# Designing a minibinder against an acyl carrier protein

The target was an acyl carrier protein from Actinomycetota, or possibly one domain of it: MTTVAEPAQLHDLIADVLDLDPGTVTDADTPATLPAWTSLRHLQLVVTLEEVYAVSFAYEEVRDVPSIGFLRDLLRGKGAAV

The starting binder had 77 residues: SRFARAINRQFRTFRLIYEAFEAGGPPEELERLLRELRRELEQLRRRVERRGVYGAPEEEMEELEELFDELEEEIRQ

Co-folded model of the target and the binder:
């Protein structure tokens, strides 16, 4: 068995950036459902994901992120095992 | 190191703000984001000073402040 980034790992990273308790975020969450997901925290989240998953985002790719699920799909499209 | 990672994140976050500016993003929002990023840099500087770390981190933080000043000026024009 080779453990790659699992669904809980992505949620835990996001919770950490947003300063939320572990296990409190879901793919259905949005900037509207998570008040801690501010504009600055959004950019910090993006750069954290770039670092952890070794991917790059252009601003236009991440300007409009409607949900964590969308972000997961974007990471998958760049080859991240999420 | 701990400080290297935090500084790198500052540069990467600045890059995203700069790209948003090039894409025609709203100037007031970008200025606010840059002010928030500067506040975080100041917090990082205080942590660096408390630990007595000098040299490369200080030079990089000065570079970041110059980049912030330059973009802030461009946004206001």
């Amino acid at each position: 068995m080779t453990t790659v980034a699992e669904p809980a790992q992505l949620h835990d990273l996001i919770a950490d950036v947003l300063d939320l308790d572990p296990g409190t975020v879901t793919d259905a969450d949005t900037p509207a459902t998570l008040p801690a997901w501010t504009s600055l925290r959004h950019l910090q989240l993006v750069v954290t994901l770039e670092e952890v998953y070794a991917v790059s985002f252009a601003y236009e790719e991440v300007r409009d992120v409607p949900s964590i699920g969308f972000l997961r799909d974007l990471l998958r499209g760049k080859g991240a095992a999420v | 190191s701990r400080f290297a990672r935090a500084i790198n994140r500052q540069f990467r976050t600045f890059r995203l703000i700069y790209e948003a500016f090039e894409a025609g993003g709203p100037p007031e929002e970008l200025e606010r984001l840059l002010r928030e990023l500067r506040r975080e840099l100041e917090q990082l500087r205080r942590r660096v000073e408390r630990r007595g770390v000098y040299g490369a981190p200080e030079e990089e933080m000065e570079e970041l402040e110059e980049l912030f000043d330059e973009l802030e000026e461009e946004i206001r024009q």

The site on the target was mostly helical. L40, L43, V46, V47 and Y59 formed a hydrophobic patch, bordered by polar S39 and Q44, acidic E50, E51 and E60, and a loop carrying F57 and A58. The binder's first helix lay across the patch and paired arginines with E50 and E51, while its second helix covered the end around L40.

All structures and binding outcomes here came from computation, and none was measured in an experiment. Each design was made from the best one so far, which I call the incumbent. Swaps always refer to binder residues.

## 1. R15S, L16K and E36Y

Binder R15 formed a salt bridge with target E50 and a hydrogen bond to the backbone of F57. Binder L16 nestled among target L43, V46 and Y59, and binder E36 rested on target L40. Introduced together, these swaps compromised the predicted affinity.

The variant could not be placed reliably on the target. Putting a lysine into a hydrophobic patch and removing a salt bridge were both plausible causes, though neither was tested alone. The starting design remained the incumbent.

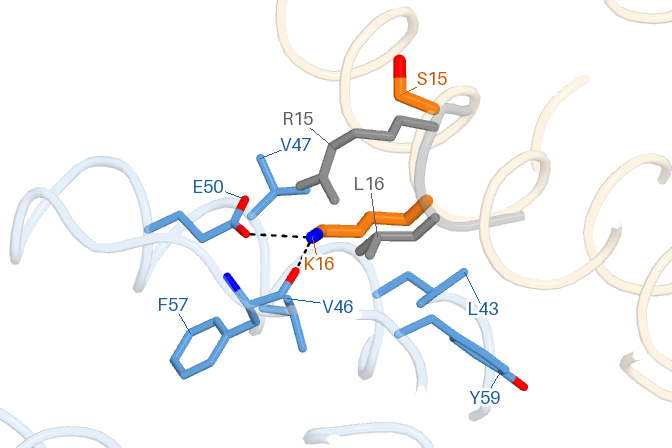
L16K and R15S near target L43, V46, E50, F57 and Y59, with old side chains in gray, new ones in orange and target residues in blue. Dashes in these pictures mark polar contacts in a single prediction; the text counts only contacts that most of the models share.

## 2. R9N

On the first helix, R9 lay against target V47 and paired with E51. Judged against the incumbent, the R9N variant's predicted hold was firmer.

Asparagine kept the V47 contact and gave up the salt bridge, so the contacts did not explain the gain. In general, an exposed ion pair may contribute little, because water competes for both partners. R9N was carried forward.

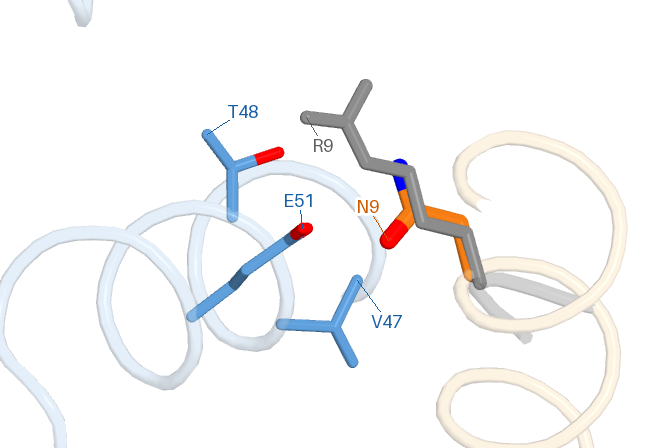
R9N beside target V47, T48 and E51.

## 3. P57L

P57 sat in the binder's third helix and had no consistent contact with the target. With P57L, the binder was predicted to bind less tightly.

Leucine stayed clear of the target too. Proline often suits the start of a helix, so an effect on the binder's own shape was possible, but the interface offered no explanation. The proline stayed.

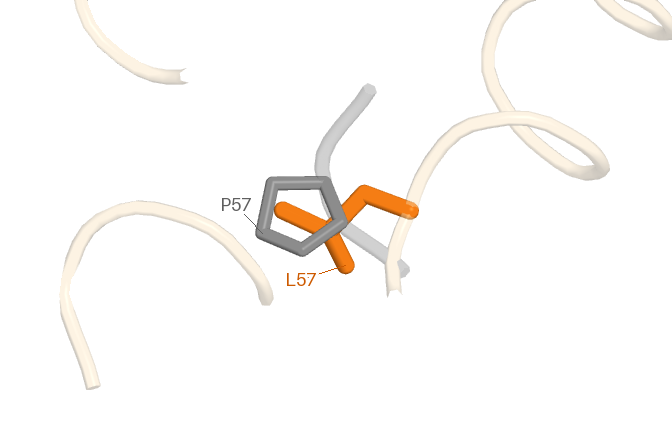
P57L, with no target residue near enough to draw.

## 4. A20T, E29I and E40P

Binder A20 rested on target Y59, binder E29 grazed target S39, and binder E40 hydrogen-bonded to target Q44. The computed outcome of swapping all three was a steep decline in binding.

No dependable bound arrangement emerged, and the swaps were dropped. Proline was a natural suspect, since it would interrupt backbone hydrogen bonding in the middle of the second helix, but the other two could have contributed.

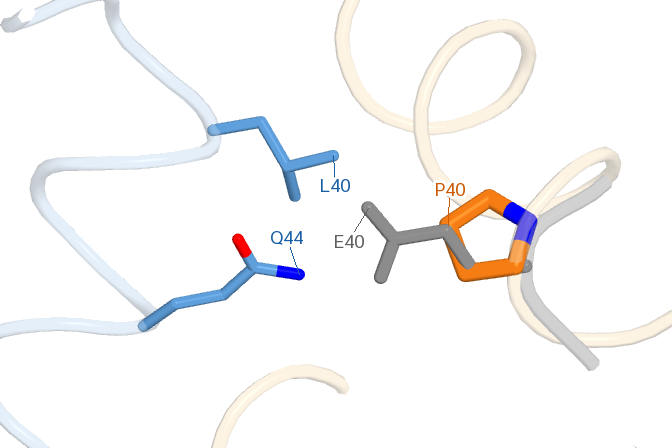
E40P laid onto the earlier design's pose, near target L40 and Q44.

## 5. N8E, R15H and L37Y

Binder N8 lightly touched target E51, binder R15 held target E50 and the F57 backbone, and binder L37 skimmed target L40 and Q44. Predicted binding under these swaps was severely impaired.

The modelled complex was too uncertain to read contacts from. Glutamate may have repelled target E51, histidine lacks arginine's reach and dependable charge, and tyrosine may have crowded the interface. These effects could not be separated, and none of the swaps was kept.

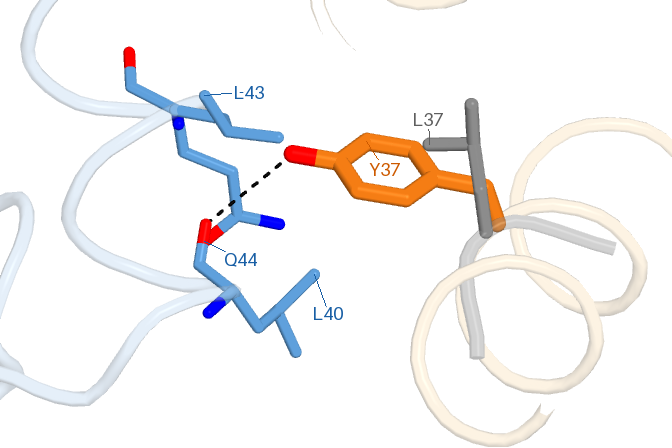
L37Y near target L40, L43 and Q44.

## 6. I17V, E19R and E36D

Binder I17 pressed against target L43. Binder E19 hydrogen-bonded to the backbone of target Y59, close to the like charge of E60, and binder E36 just reached target L40. The prediction for this trio was a large impairment.

The binder had no convincing position on the target. Arginine might have relieved the repulsion from target E60, but its side chain cannot accept a backbone hydrogen bond as glutamate does. The two shorter side chains may also have cost packing. The incumbent stood.

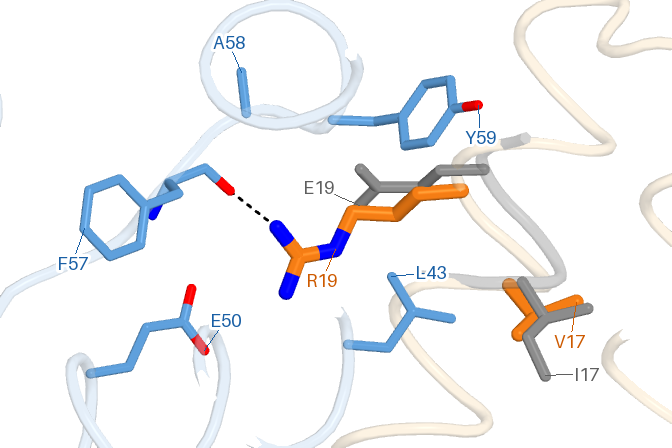
E19R and I17V near target L43, E50, F57, A58 and Y59.

## 7. T13V and V53A

T13 leaned on target L43, while V53 lay in a binder loop without a lasting target contact. Once introduced, the pair improved the computed affinity.

Binder V13 now met target Q44 and V47 as well as L43, and binder A53 remained outside the interface. Valine is shaped like threonine, with a methyl in place of the hydroxyl, which probably suited this greasy surface. T13V was not tested alone, however, so the credit belonged to the pair. Both were carried forward.

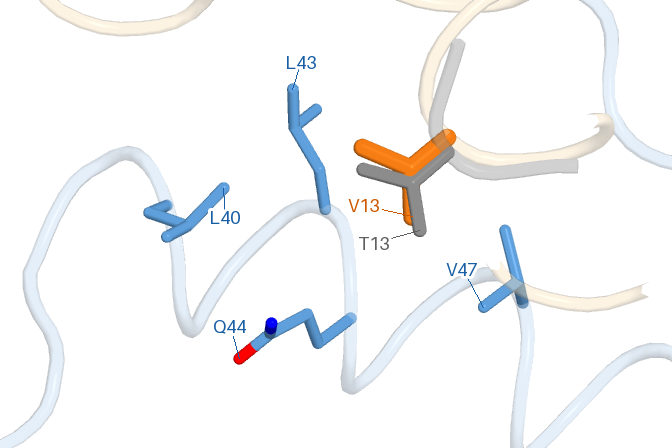
T13V among target L40, L43, Q44 and V47.

## 8. N9R, E36Q and E40I

In the incumbent, N9 only brushed target V47 and E51, E36 lay on target L40, and E40 hydrogen-bonded to target Q44. By comparison, the triple variant's modelled hold was firmer.

The restored R9 packed against target V47 and E51 and regained its salt bridge. Q36 still lay on target L40, while I40 lost the hydrogen bond and grazed target L40 and Q44. Removing two acids and adding a base may have suited this acidic target. Since design 2 had gained by removing the same arginine, its return was not necessarily helpful in itself. All three swaps entered the incumbent.

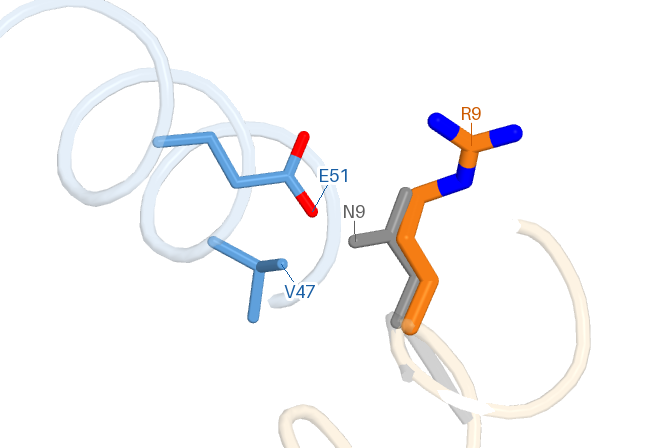
N9R beside target V47 and E51.

## 9. E42N

E42, on the binder's second helix, made no regular contact with the target. With E42N, the binder was expected to bind less tightly.

Asparagine made none either, leaving the loss unexplained by contacts. It is a poorer helix former than glutamate and may have unsettled the fold. The swap was discarded.

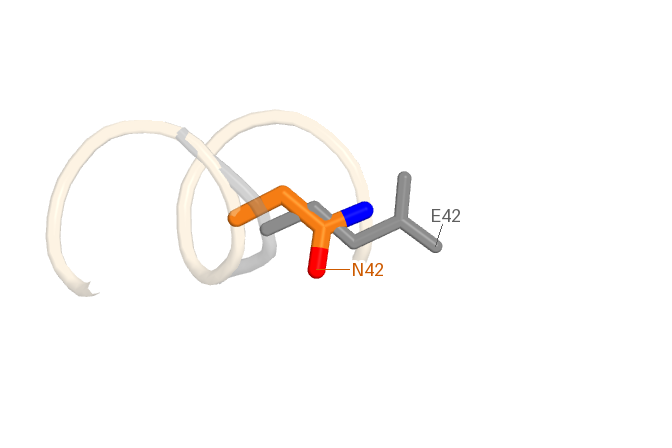
E42N, with no target residue within drawing range.

## 10. Q36E

Binder Q36, resting against target L40, was changed back to glutamate. The result was a large decline in predicted binding.

The contact with target L40 persisted. Because the two side chains are nearly the same size, charge was the likely cause: a carboxylate is costly to shield from water against a leucine, and an acidic target would tend to repel it. This single swap suggested that E36Q had mattered in design 8. Glutamine stayed.

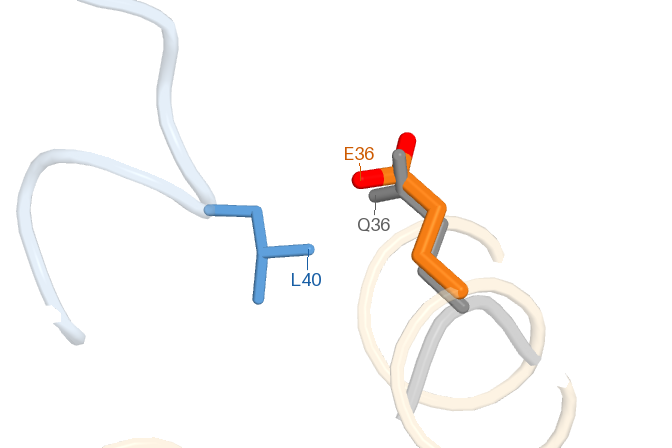
Q36E against target L40.

## 11. A23I

A23, near the end of the binder's first helix, made glancing contact with target E60. Under A23I, computed binding was roughly preserved.

Isoleucine reached target Y59 and packed against it, but extra contact at this edge of the site apparently added little. The incumbent kept its alanine.

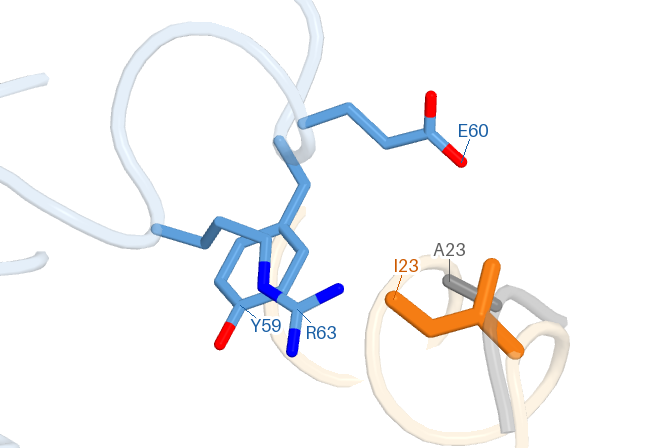
A23I near target Y59, E60 and R63.

## 12. I40D and V48A

Binder I40 lightly touched target L40 and Q44, while V48, further along the second helix, had no stable target contact. The forecast for the pair was impaired binding.

D40 gained a hydrogen bond to target Q44, and binder A48 stayed off the interface. That bond may not have repaid the cost of placing a negative charge near target L40, although V48A could also have loosened the binder's internal packing. Neither was retained.

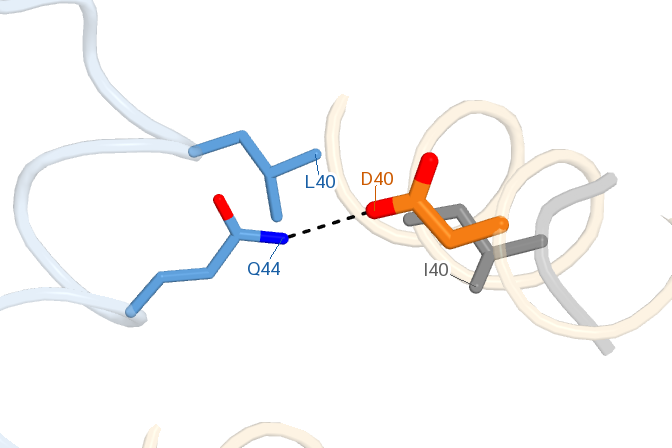
I40D beside target L40 and Q44.

## 13. I17V, E19R and L33R

Binder I17 contacted target L43, binder E19 lay against target Y59 and bonded to its backbone, and binder L33 covered target S39 and L40. Built into the binder, these swaps sharply reduced the predicted affinity.

No trustworthy pose was found, and the incumbent was unchanged. L33R put a charge where two leucines had met. I17V and E19R had also appeared in design 6, with a similar outcome, which cast suspicion on that pair without isolating either.

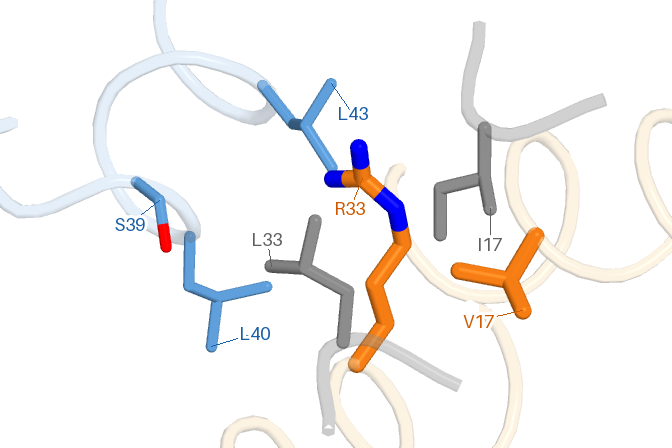
L33R and I17V near target S39, L40 and L43.

## 14. R12G and E42N

Binder R12 stretched over target V47 and formed a salt bridge with E50, while binder E42 lay outside the interface. Relative to the incumbent, this variant's computed hold was far looser.

Its placement became uncertain. E42N alone had cost less in design 9, pointing to R12G for the additional loss. Glycine removes both the packing and the charge, and it also tends to destabilize helices. Both swaps were dropped.

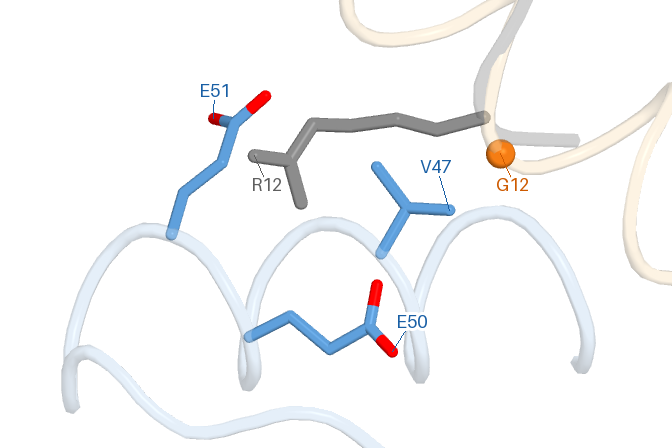
R12G laid onto the earlier design's pose, near target V47, E50 and E51.

## 15. L16R and E19P

Binder L16 sat among target L43, V46 and Y59, and binder E19 engaged that tyrosine and its backbone. With L16R and E19P, the binder was predicted to bind much less tightly.

There was no reliable complex to inspect. Arginine would bring charge into the hydrophobic patch, while proline would remove the hydrogen bond and could distort the main binding helix. Either might have been enough, and neither was kept.

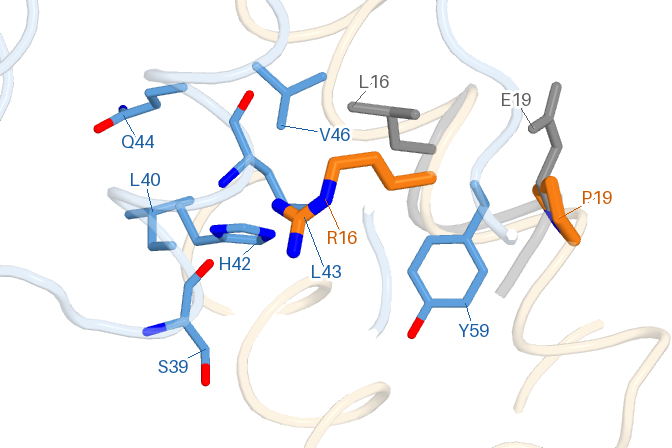
L16R and E19P laid onto the earlier design's pose, near target residues including L43, V46 and Y59.

## 16. I40D

Binder I40, which skimmed target L40 and Q44, became aspartate, this time with no accompanying swap. The modelled outcome was a decline in binding.

The hydrogen bond to target Q44 formed again. I40D was therefore sufficient for a loss like that of design 12, probably through its charge or its weak preference for helices. Isoleucine stayed.

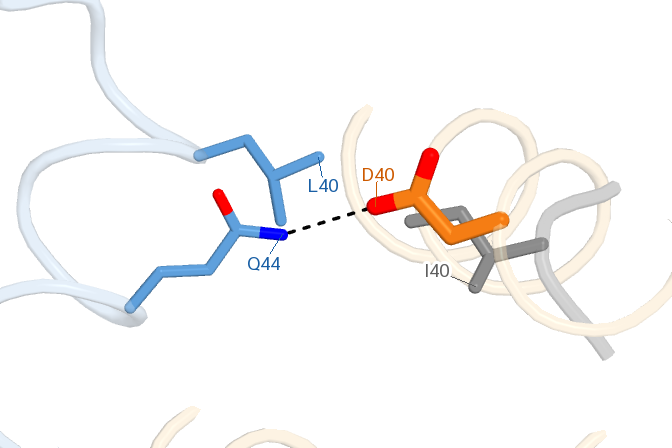
I40D next to target L40 and Q44.

## 17. I40L

The same isoleucine, in light contact with target L40 and Q44, was replaced by its isomer. Predicted binding under I40L was about the same.

The new leucine grazed the same residues, suggesting that an uncharged, hydrophobic side chain mattered more here than its exact branching. The incumbent was not replaced.

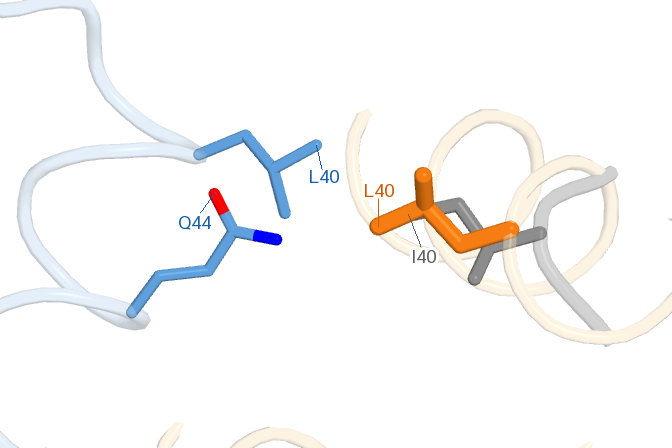
I40L beside target L40 and Q44.

## 18. L16N

Binder L16 was tucked against target L43, V46 and Y59. The prediction for L16N was a severe impairment.

The binder no longer had a well-defined position on the target. Asparagine is close to leucine in size but polar, so lost hydrophobic packing was the likely cause. That also fitted the lysine and arginine variants in designs 1 and 15. Leucine was retained.

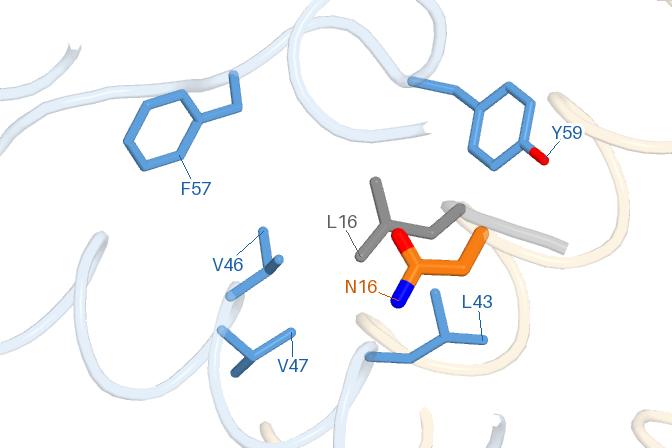
L16N laid onto the earlier design's pose, among target L43, V46, V47, F57 and Y59.

## The best design and what the target wants

Design 8 was the best overall, with predicted binding far better than at the start and a confidently modelled interface. It carried T13V, E36Q, E40I and V53A, with position 9 back at arginine.

Its sequence was: SRFARAINRQFRVFRLIYEAFEAGGPPEELERLLRQLRRILEQLRRRVERRGAYGAPEEEMEELEELFDELEEEIRQ

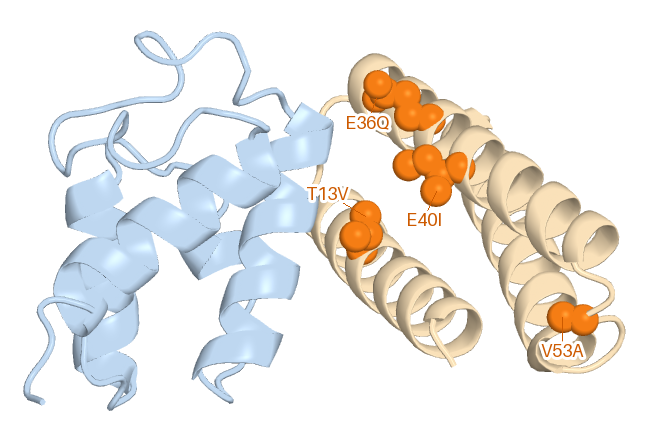
The final complex, with the target in pale blue, the binder in pale orange and the side chains that differ from the start as orange spheres.

The predictions favored a hydrophobic face on the binder's first helix, covering target L43, V46, V47 and Y59. The evidence was clearest for binder L16, with V13, I17 and A20 completing that face. Around it, binder R12 and R15 paired with target E50, and binder R15 and E19 bonded to the backbone of target F57 and Y59, respectively. Support for those polar residues came only from combined swaps. Binder R9 reached target E51, but that salt bridge appeared dispensable.

On the second helix, the predictions favored uncharged side chains around target L40: glutamine at binder position 36, isoleucine or leucine at 40, and the original leucine at 33. Binder E29 added a hydrogen bond to target S39.

They disfavored polar or charged residues at binder position 16 and acids at 36 or 40, even when the acid gained a hydrogen bond. Designs that put proline or glycine within the contacting helices also fared badly. Away from the interface, replacing binder P57 or E42 cost predicted affinity, so positions without target contacts were not automatically free to change.